Researcher: The target is the DUF7674 domain-containing protein from Ruminococcus, and the binder is a nanobody. Both chains are numbered sequentially from their first residue.

Target sequence: MIAYAELGAETITDRFPELREQTEAETVDGEFLPHVVFGNVFNRLTAELLMRDGYLSDETLHRIFDMYEEFAAEGDEEVQNLVQVTLLEPLWDDKTIYDRAEKLLGEHTRELWNCIGSYLREPS

Starting nanobody: QVQLVESGGGSVQAGGSLRLSCAASGRTDGIIAMAWFRQAPGKERENVAVIRSYSPRTYYAESVKGRFTISRDNAKNTVYLQMNSLKPEDTAVYYCAAITFPPGSFTSASDYDYWGQGTQVTVSS

Predicted starting complex, target first:
Amino acid sequence: MIAYAELGAETITDRFPELREQTEAETVDGEFLPHVVFGNVFNRLTAELLMRDGYLSDETLHRIFDMYEEFAAEGDEEVQNLVQVTLLEPLWDDKTIYDRAEKLLGEHTRELWNCIGSYLREPS
Amino acid sequence: QVQLVESGGGSVQAGGSLRLSCAASGRTDGIIAMAWFRQAPGKERENVAVIRSYSPRTYYAESVKGRFTISRDNAKNTVYLQMNSLKPEDTAVYYCAAITFPPGSFTSASDYDYWGQGTQVTVSS
């Protein structure tokens, strides 16, 4: 089980060594705030990769969605909240991003994605 | 544990303005939305506005759109409700609320975990 209280910069940098500088820059006064750091590190990057013509073959994009699926499957309730409201919800802002992201979901991220639909409309 | 303290209520003439504040303390990192609700005598508590903690999304009740603005100061862990062009119908106790778990609806009072004590707003004609 992945515990929210144990999330830190190493959670990102162990999986994504190439994102070390961004991750360290987002840590505020030595405090790791998971919604802030994960959101700021991944949300713009994910949207950018999803807008590329070759997105389905992008290795970084697949690694990102694999991490989201791992968190959705193995995380405690607070980790699942992080995935749902901070990492997946922004993908509902744009029709193209929404449609493309949906193709990359695993079983557990799809469950969280469907829950978003109870309070957000699909983009048009 | 989250504690919410409202301030800024009072009496004002119709057409006037008030700004409510809600200071959050405790374990605030898990708050995913904050909201203002209001309750007039003999009526049910109703949503006024919602602001999401980790996205730019806001919601306003139809009766306050264009007149009220919800905003957030992250450095102070404080949410504000700027109320302009006040009407006697806005007279109510205003409550700040916070939610830490994704609800079925961000406008439903029953889904909010934490509540402030309330602050009275009275708008005279």

Everything said here about structure or binding comes from a structure prediction model; none of it has been measured in the lab. The first variant carries Y54M, in CDR2. It swaps an aromatic ring with a hydroxyl for a flexible, sulfur-containing chain. How does it fare?

Modeller: Predicted affinity is far lower, so the starting design remains the running best. There, the binder's Y54 lies against H35, a helix residue of the target. With M54 the model no longer settles on a placement it trusts, so no replacement contact can be read. My inference is that a flat aromatic ring suits H35 in a way that methionine's flexible chain, though also greasy, does not.

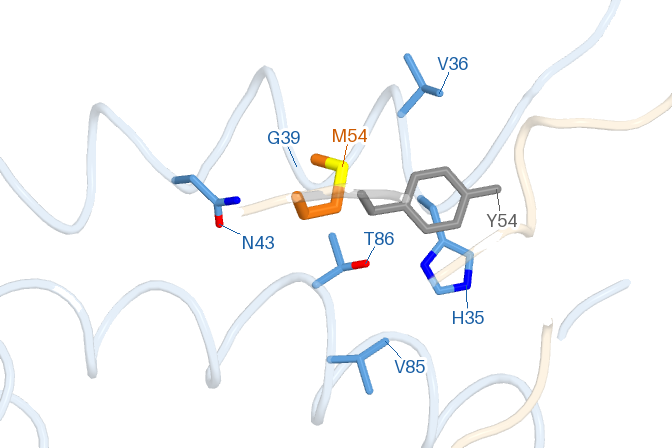
Y54M in close-up, with the old side chain gray, the new one orange and the target's residues, including H35 and V36, blue. Each close-up shows one of several predicted models, with close polar atoms joined by dashes; the text counts only contacts that most of the models share.

Researcher: Next is F101Y, in CDR3. The ring stays and gains a hydroxyl. What does the prediction say?

Modeller: This variant comes out ahead, by a plain margin, and Y101 is carried forward into the running best. The contacts are slim on both sides of the change: F101 only grazes the target's E77 and N81, and Y101 only grazes N81. A likely reason is polarity, since a hydroxyl sits more comfortably than a bare hydrocarbon ring beside polar residues like these. The contacts alone would not have foretold the gain.

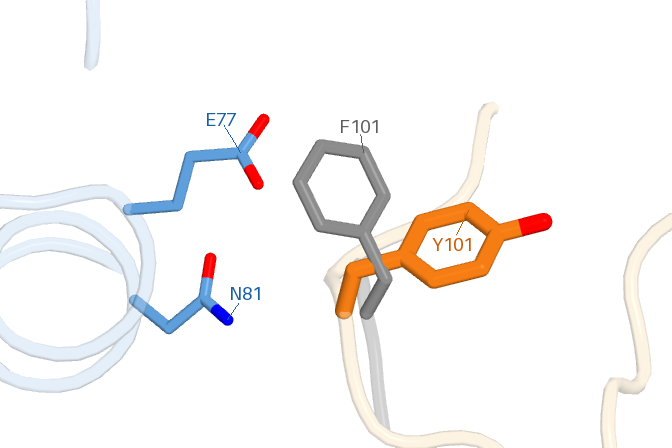
F101Y in close-up, with the target's E77 and N81.

Researcher: Staying at that position, Y101T removes the ring altogether and leaves a small side chain that still has a hydroxyl. Does that help or hurt?

Modeller: Predicted affinity is higher again, another plain step, so T101 replaces Y101 in the running best. T101 has slight contact with the target's E77 and N81, where Y101 touched only N81. Nearby, the binder's P102 gives up some packing against the target's Y119. Nothing in that exchange clearly accounts for the improvement. One cautious inference is that a large ring earns little at a spot with so little contact, so a small polar residue can serve there.

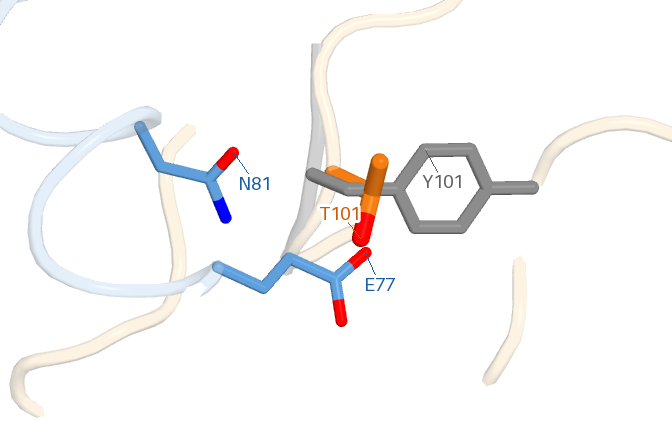
Y101T in close-up, with the target's E77 and N81.

Researcher: One residue along, P102A trims the rigid proline ring to a single methyl group. What happens?

Modeller: It falls far behind in the prediction, and P102 stays. In the running best, P102 rests against N81, Q84 and V85, three residues on one target helix. A102 loses that packing and instead makes a hydrogen bond to N81 through its own backbone. Other binder residues pick up contacts too: I32 packs against N81, R57 against E89, and the backbone of T101 bonds to N81. These gains don't make up the loss in the prediction, probably because alanine is too small to cover the surface that proline covers.

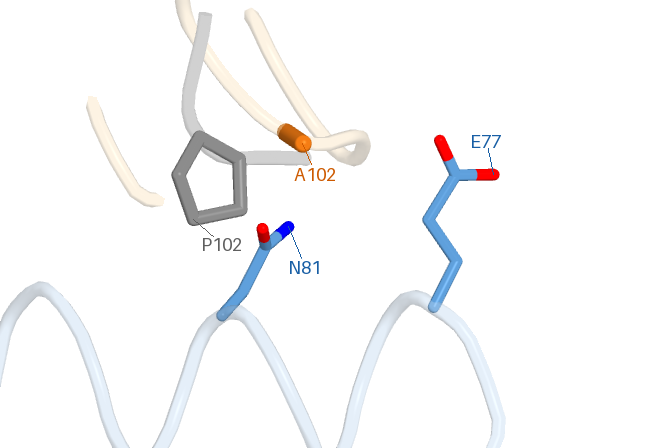
P102A in close-up, with the old binder laid onto the new pose and the target's E77 and N81 drawn.

Researcher: Further along CDR3, F106M trades a phenyl ring for a flexible chain that is still hydrophobic. Is that tolerated?

Modeller: No, predicted affinity drops by a large amount, and F106 is kept. F106 packs on Y119, near the end of the target chain. Once it becomes M106, the modelled complex is too uncertain to show where the new side chain goes. The inference is that ring against ring matters here, and that hydrophobicity without aromaticity falls short.

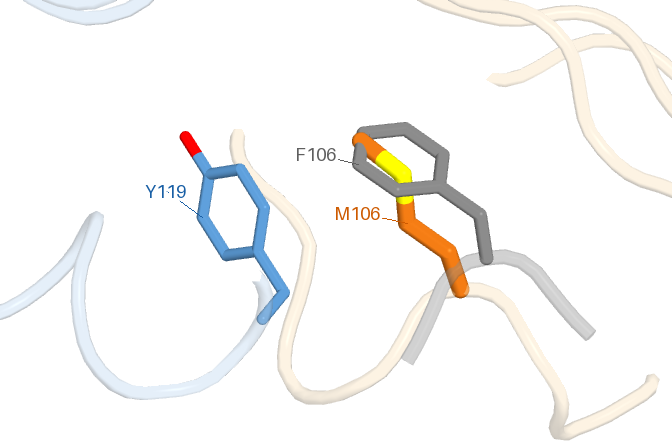
F106M in close-up, with the target's Y119.

Researcher: Over in CDR1, I32F replaces a branched aliphatic side chain with a bulkier aromatic one. Where does it land?

Modeller: Far behind the running best, so I32 remains. I32 nestles against V85, a small hydrophobic residue on the target's helix. For F32 the model offers no dependable position, and the V85 contact can't be confirmed. Size is the plausible culprit: a phenyl ring may be too large for the space that isoleucine fills beside V85.

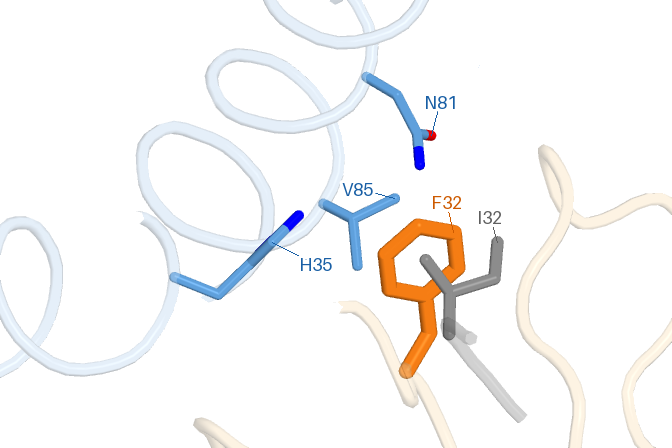
I32F in close-up, with the target's H35, N81 and V85.

Researcher: A109S, late in CDR3, adds one hydroxyl to a very small side chain. Any effect?

Modeller: It is roughly level with the running best in the prediction, and A109 is retained. Neither A109 nor S109 keeps any lasting contact with the target. A small change that doesn't reach the interface would be expected to matter little, and that is what the prediction shows.

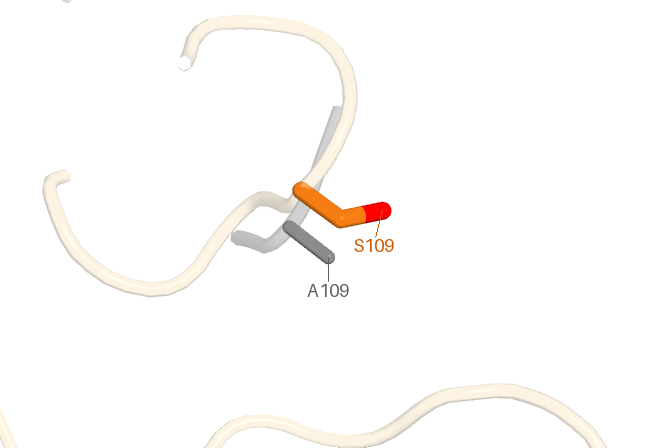
A109S in close-up, where no target residue is close enough to be drawn.

Researcher: D29E, in CDR1, keeps the negative charge but lengthens the side chain by one carbon. Is that a safe exchange?

Modeller: Not by this prediction: the variant comes out far behind, and D29 stays. In the running best, D29 forms a hydrogen bond with the target's Y4 and also packs against it. E29 loses both and has only faint contact with Y4 and H35. Since the charge is unchanged, the extra length is the likely problem, with the shorter acid better matched to Y4.

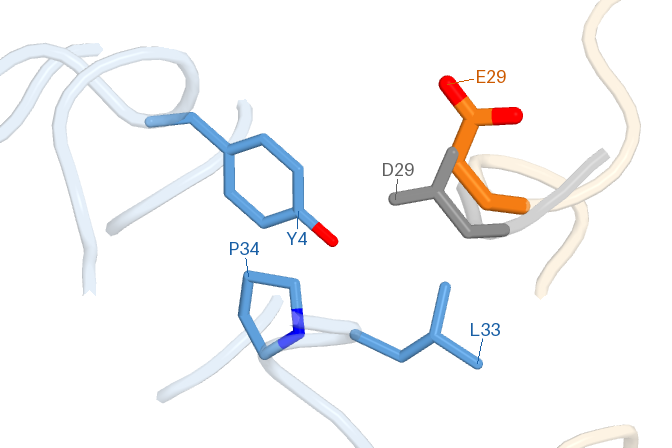
D29E in close-up, with the target's Y4, L33 and P34.

Researcher: Back to position 102. P102F goes the other way from alanine, putting in a large aromatic ring. Does added bulk serve better?

Modeller: Predicted affinity is again far lower, and P102 holds its place. F102 still packs on Q84 and makes a backbone hydrogen bond to N81, but the side-chain packing on N81 and V85 is gone. Elsewhere, the binder's D29 now packs on L33 and its I32 on N81, without rescuing the variant. Taken with P102A, this suggests that proline's intermediate size fits the spot: alanine covers too little, and phenylalanine is too big to sit the same way.

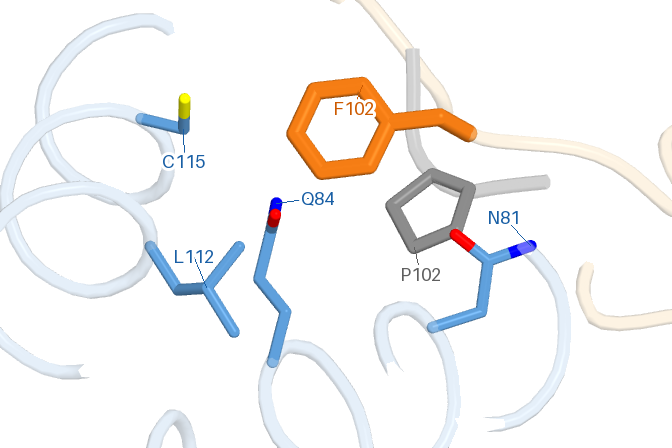
P102F in close-up, with the old binder laid onto the new pose and the target's N81, Q84, L112 and C115 drawn.

Researcher: In CDR2, R57Y gives up a long, positively charged side chain for an aromatic, neutral one. What is the result?

Modeller: A large loss in predicted affinity, so R57 is kept. R57 does several jobs in the running best: it forms salt bridges with the target's E89 and D93, and it lies against L120. Y57 carries no charge to pair with those two acids, which is the probable reason for the drop. The model does not commit to a reliable pose for the variant, so whether the tyrosine ring still meets L120 is unknown.

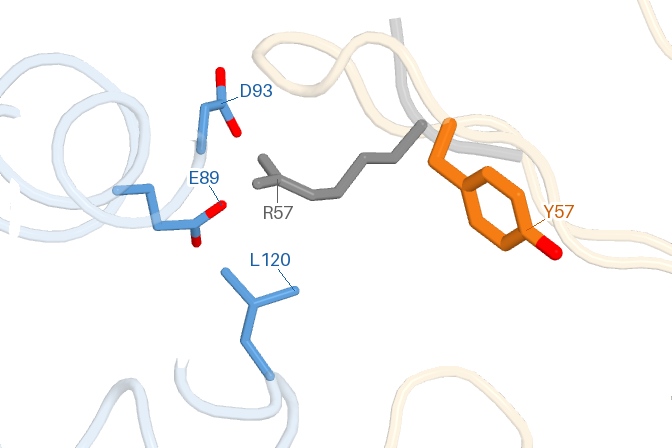
R57Y in close-up, with the variant laid onto the earlier design's pose and the target's E89, D93 and L120 drawn.

Researcher: Returning to CDR1, I32A shrinks isoleucine to a methyl group. If phenylalanine was too large there, does smaller work?

Modeller: It does not; the variant is far behind in the prediction and I32 stays. The packing between I32 and the target's V85 has no trustworthy counterpart with A32, because the predicted placement is itself in doubt. Alanine presumably leaves too little hydrophobic surface to cover V85. With I32F also far behind, the position appears to favor a mid-sized aliphatic side chain.

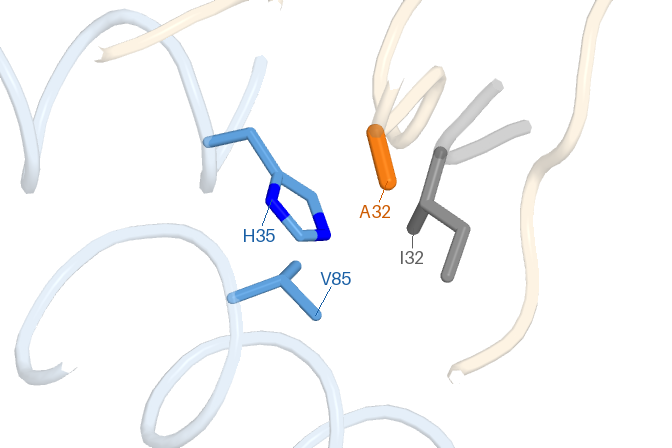
I32A in close-up, with the target's H35 and V85.

Researcher: Y54S, in CDR2, keeps a hydroxyl but discards the ring. How does that compare?

Modeller: Predicted affinity is much lower, and Y54 is retained. Y54 packs on the target's H35, and S54 is left without a pose the model stands behind. Serine has the hydroxyl but is small and has no ring, so the inference is that the hydroxyl cannot carry this position by itself.

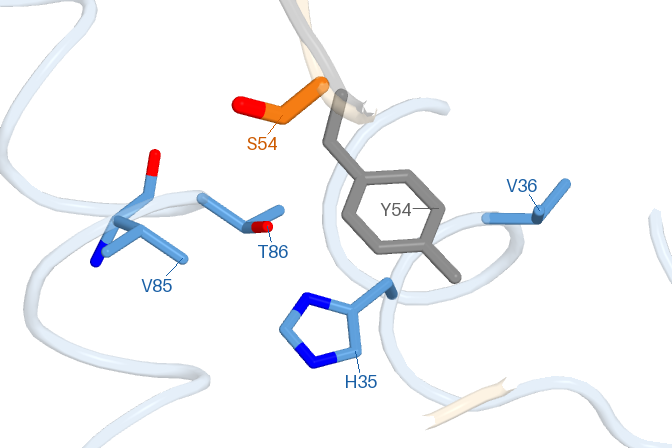
Y54S in close-up, with the variant laid onto the earlier design's pose and the target's H35, V36, V85 and T86 drawn.

Researcher: F106P puts a compact, rigid ring that isn't aromatic where the phenyl group was. What then?

Modeller: The variant trails by a wide margin in the prediction, and F106 remains. The packing of F106 on the target's Y119 can't be recovered from the model, which gives no firm placement for P106. This agrees with F106M: neither a flexible hydrophobic chain nor a small saturated ring appears to stand in for an aromatic side chain facing Y119.

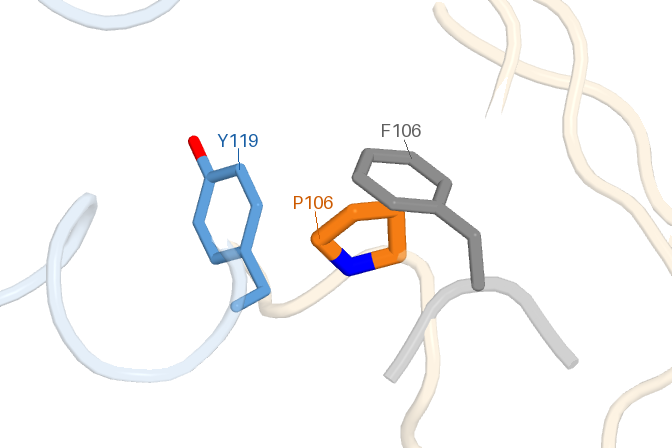
F106P in close-up, with the target's Y119.

Researcher: R57N keeps position 57 polar but makes it shorter and neutral. Is polarity enough?

Modeller: It seems not, as predicted affinity is far lower and R57 stays. The running best has R57 bridging to the target's E89 and D93 while packing on L120. N57 has no positive charge to offer the two acids, and the model finds no convincing pose for it. Tyrosine at the same position lacked that charge too, so the shared explanation is the loss of arginine's charge, though its length may also count.

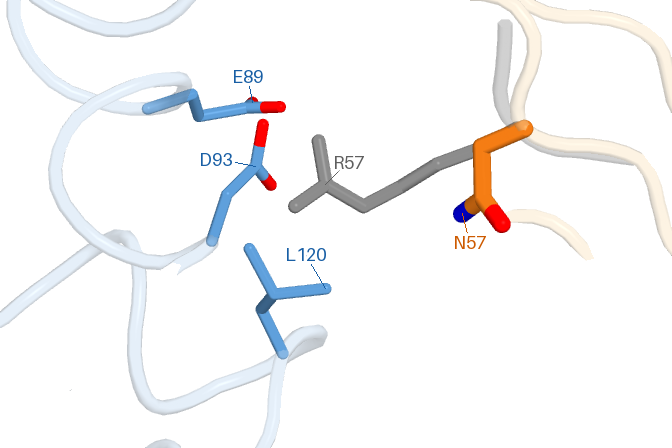
R57N in close-up, with the variant laid onto the earlier design's pose and the target's E89, D93 and L120 drawn.

Researcher: Y54L offers a branched aliphatic side chain in place of the tyrosine. Does it hold up?

Modeller: It comes out far behind, leaving Y54 in the running best. L54 is hydrophobic, yet the model cannot place it with confidence, and the packing of Y54 on the target's H35 has no visible substitute. Methionine, serine and leucine all lack an aromatic ring, which is the simplest inferred reason for their shared result.

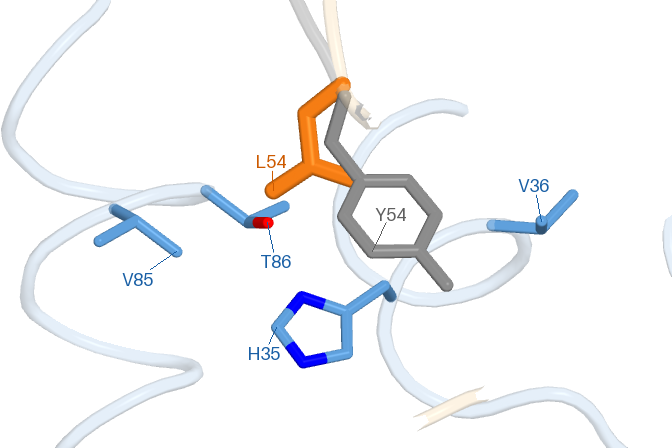
Y54L in close-up, with the variant laid onto the earlier design's pose and the target's H35, V36, V85 and T86 drawn.

Researcher: Y54F keeps the ring and removes only the hydroxyl. Where does that leave predicted affinity?

Modeller: About where it was, so Y54 stays by default. F54 packs on the target's H35 just as Y54 does. That supports the ring as the part that matters, with the hydroxyl adding little that the prediction can detect.

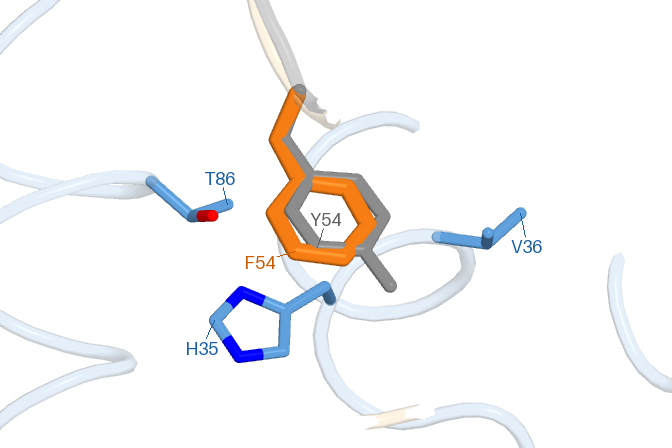
Y54F in close-up, with the target's H35, V36 and T86.

Researcher: In CDR3, G104S gives a bare glycine a small polar side chain. Does it change anything?

Modeller: Hardly: the variant is about even with the running best, and G104 is kept. Both G104 and S104 only skim the target's S118 and Y119. With the contacts this light and unchanged, a flat result is unsurprising.

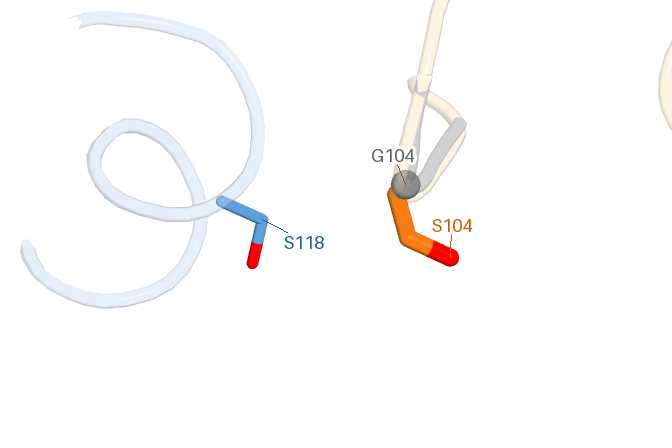
G104S in close-up, with the target's S118.

Researcher: Which design stands at the end, and how does it differ from the start?

Modeller: The overall best is the starting nanobody with one net mutation, F101T, reached by way of tyrosine. Its predicted affinity is far higher than the start's, and the model is confident in its interface.

Final design: QVQLVESGGGSVQAGGSLRLSCAASGRTDGIIAMAWFRQAPGKERENVAVIRSYSPRTYYAESVKGRFTISRDNAKNTVYLQMNSLKPEDTAVYYCAAITTPPGSFTSASDYDYWGQGTQVTVSS

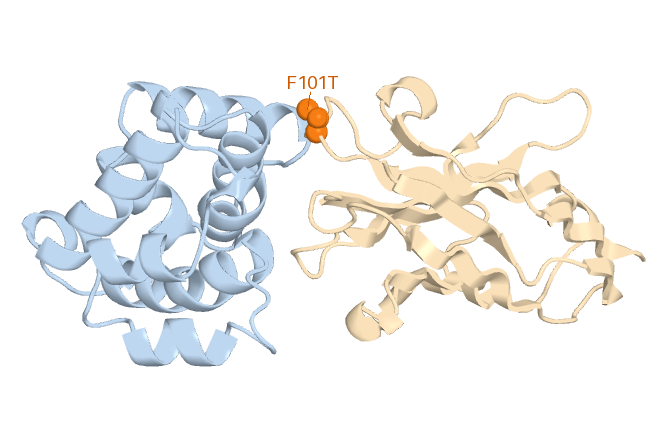
The whole final complex, with the target pale blue, the binder pale orange and the side chain that differs from the start, T101, as orange spheres.

Researcher: So what does this target want from a binder?

Modeller: The predictions favor a few well-matched side chains around one helical surface. Position 54 needs an aromatic ring against the target's H35; tyrosine and phenylalanine serve equally, while methionine, leucine and serine do not. Position 106 likewise favors phenylalanine against Y119, over methionine or proline. Position 32 wants isoleucine beside V85, since both alanine and phenylalanine fall far behind. Position 102 wants proline over N81, Q84 and V85, again with smaller and larger choices both losing.

Charge matters at two places. R57 faces the acids E89 and D93, and neutral replacements there are best avoided. D29 pairs with Y4, and even glutamate, with the same charge, is a poor substitute. R52 also forms a salt bridge with E89, and the backbone of T100 bonds to N81, but neither residue was varied, so their importance is untested.

Position 101 is where the gains arose: tyrosine beat phenylalanine, and threonine beat tyrosine. A small polar residue is favored there, though the light contacts don't fully explain why. Positions 104 and 109 tolerate serine without benefit. Overall, the predictions favor leaving the packed and charged positions alone and looking for improvement at the lightly touching edge.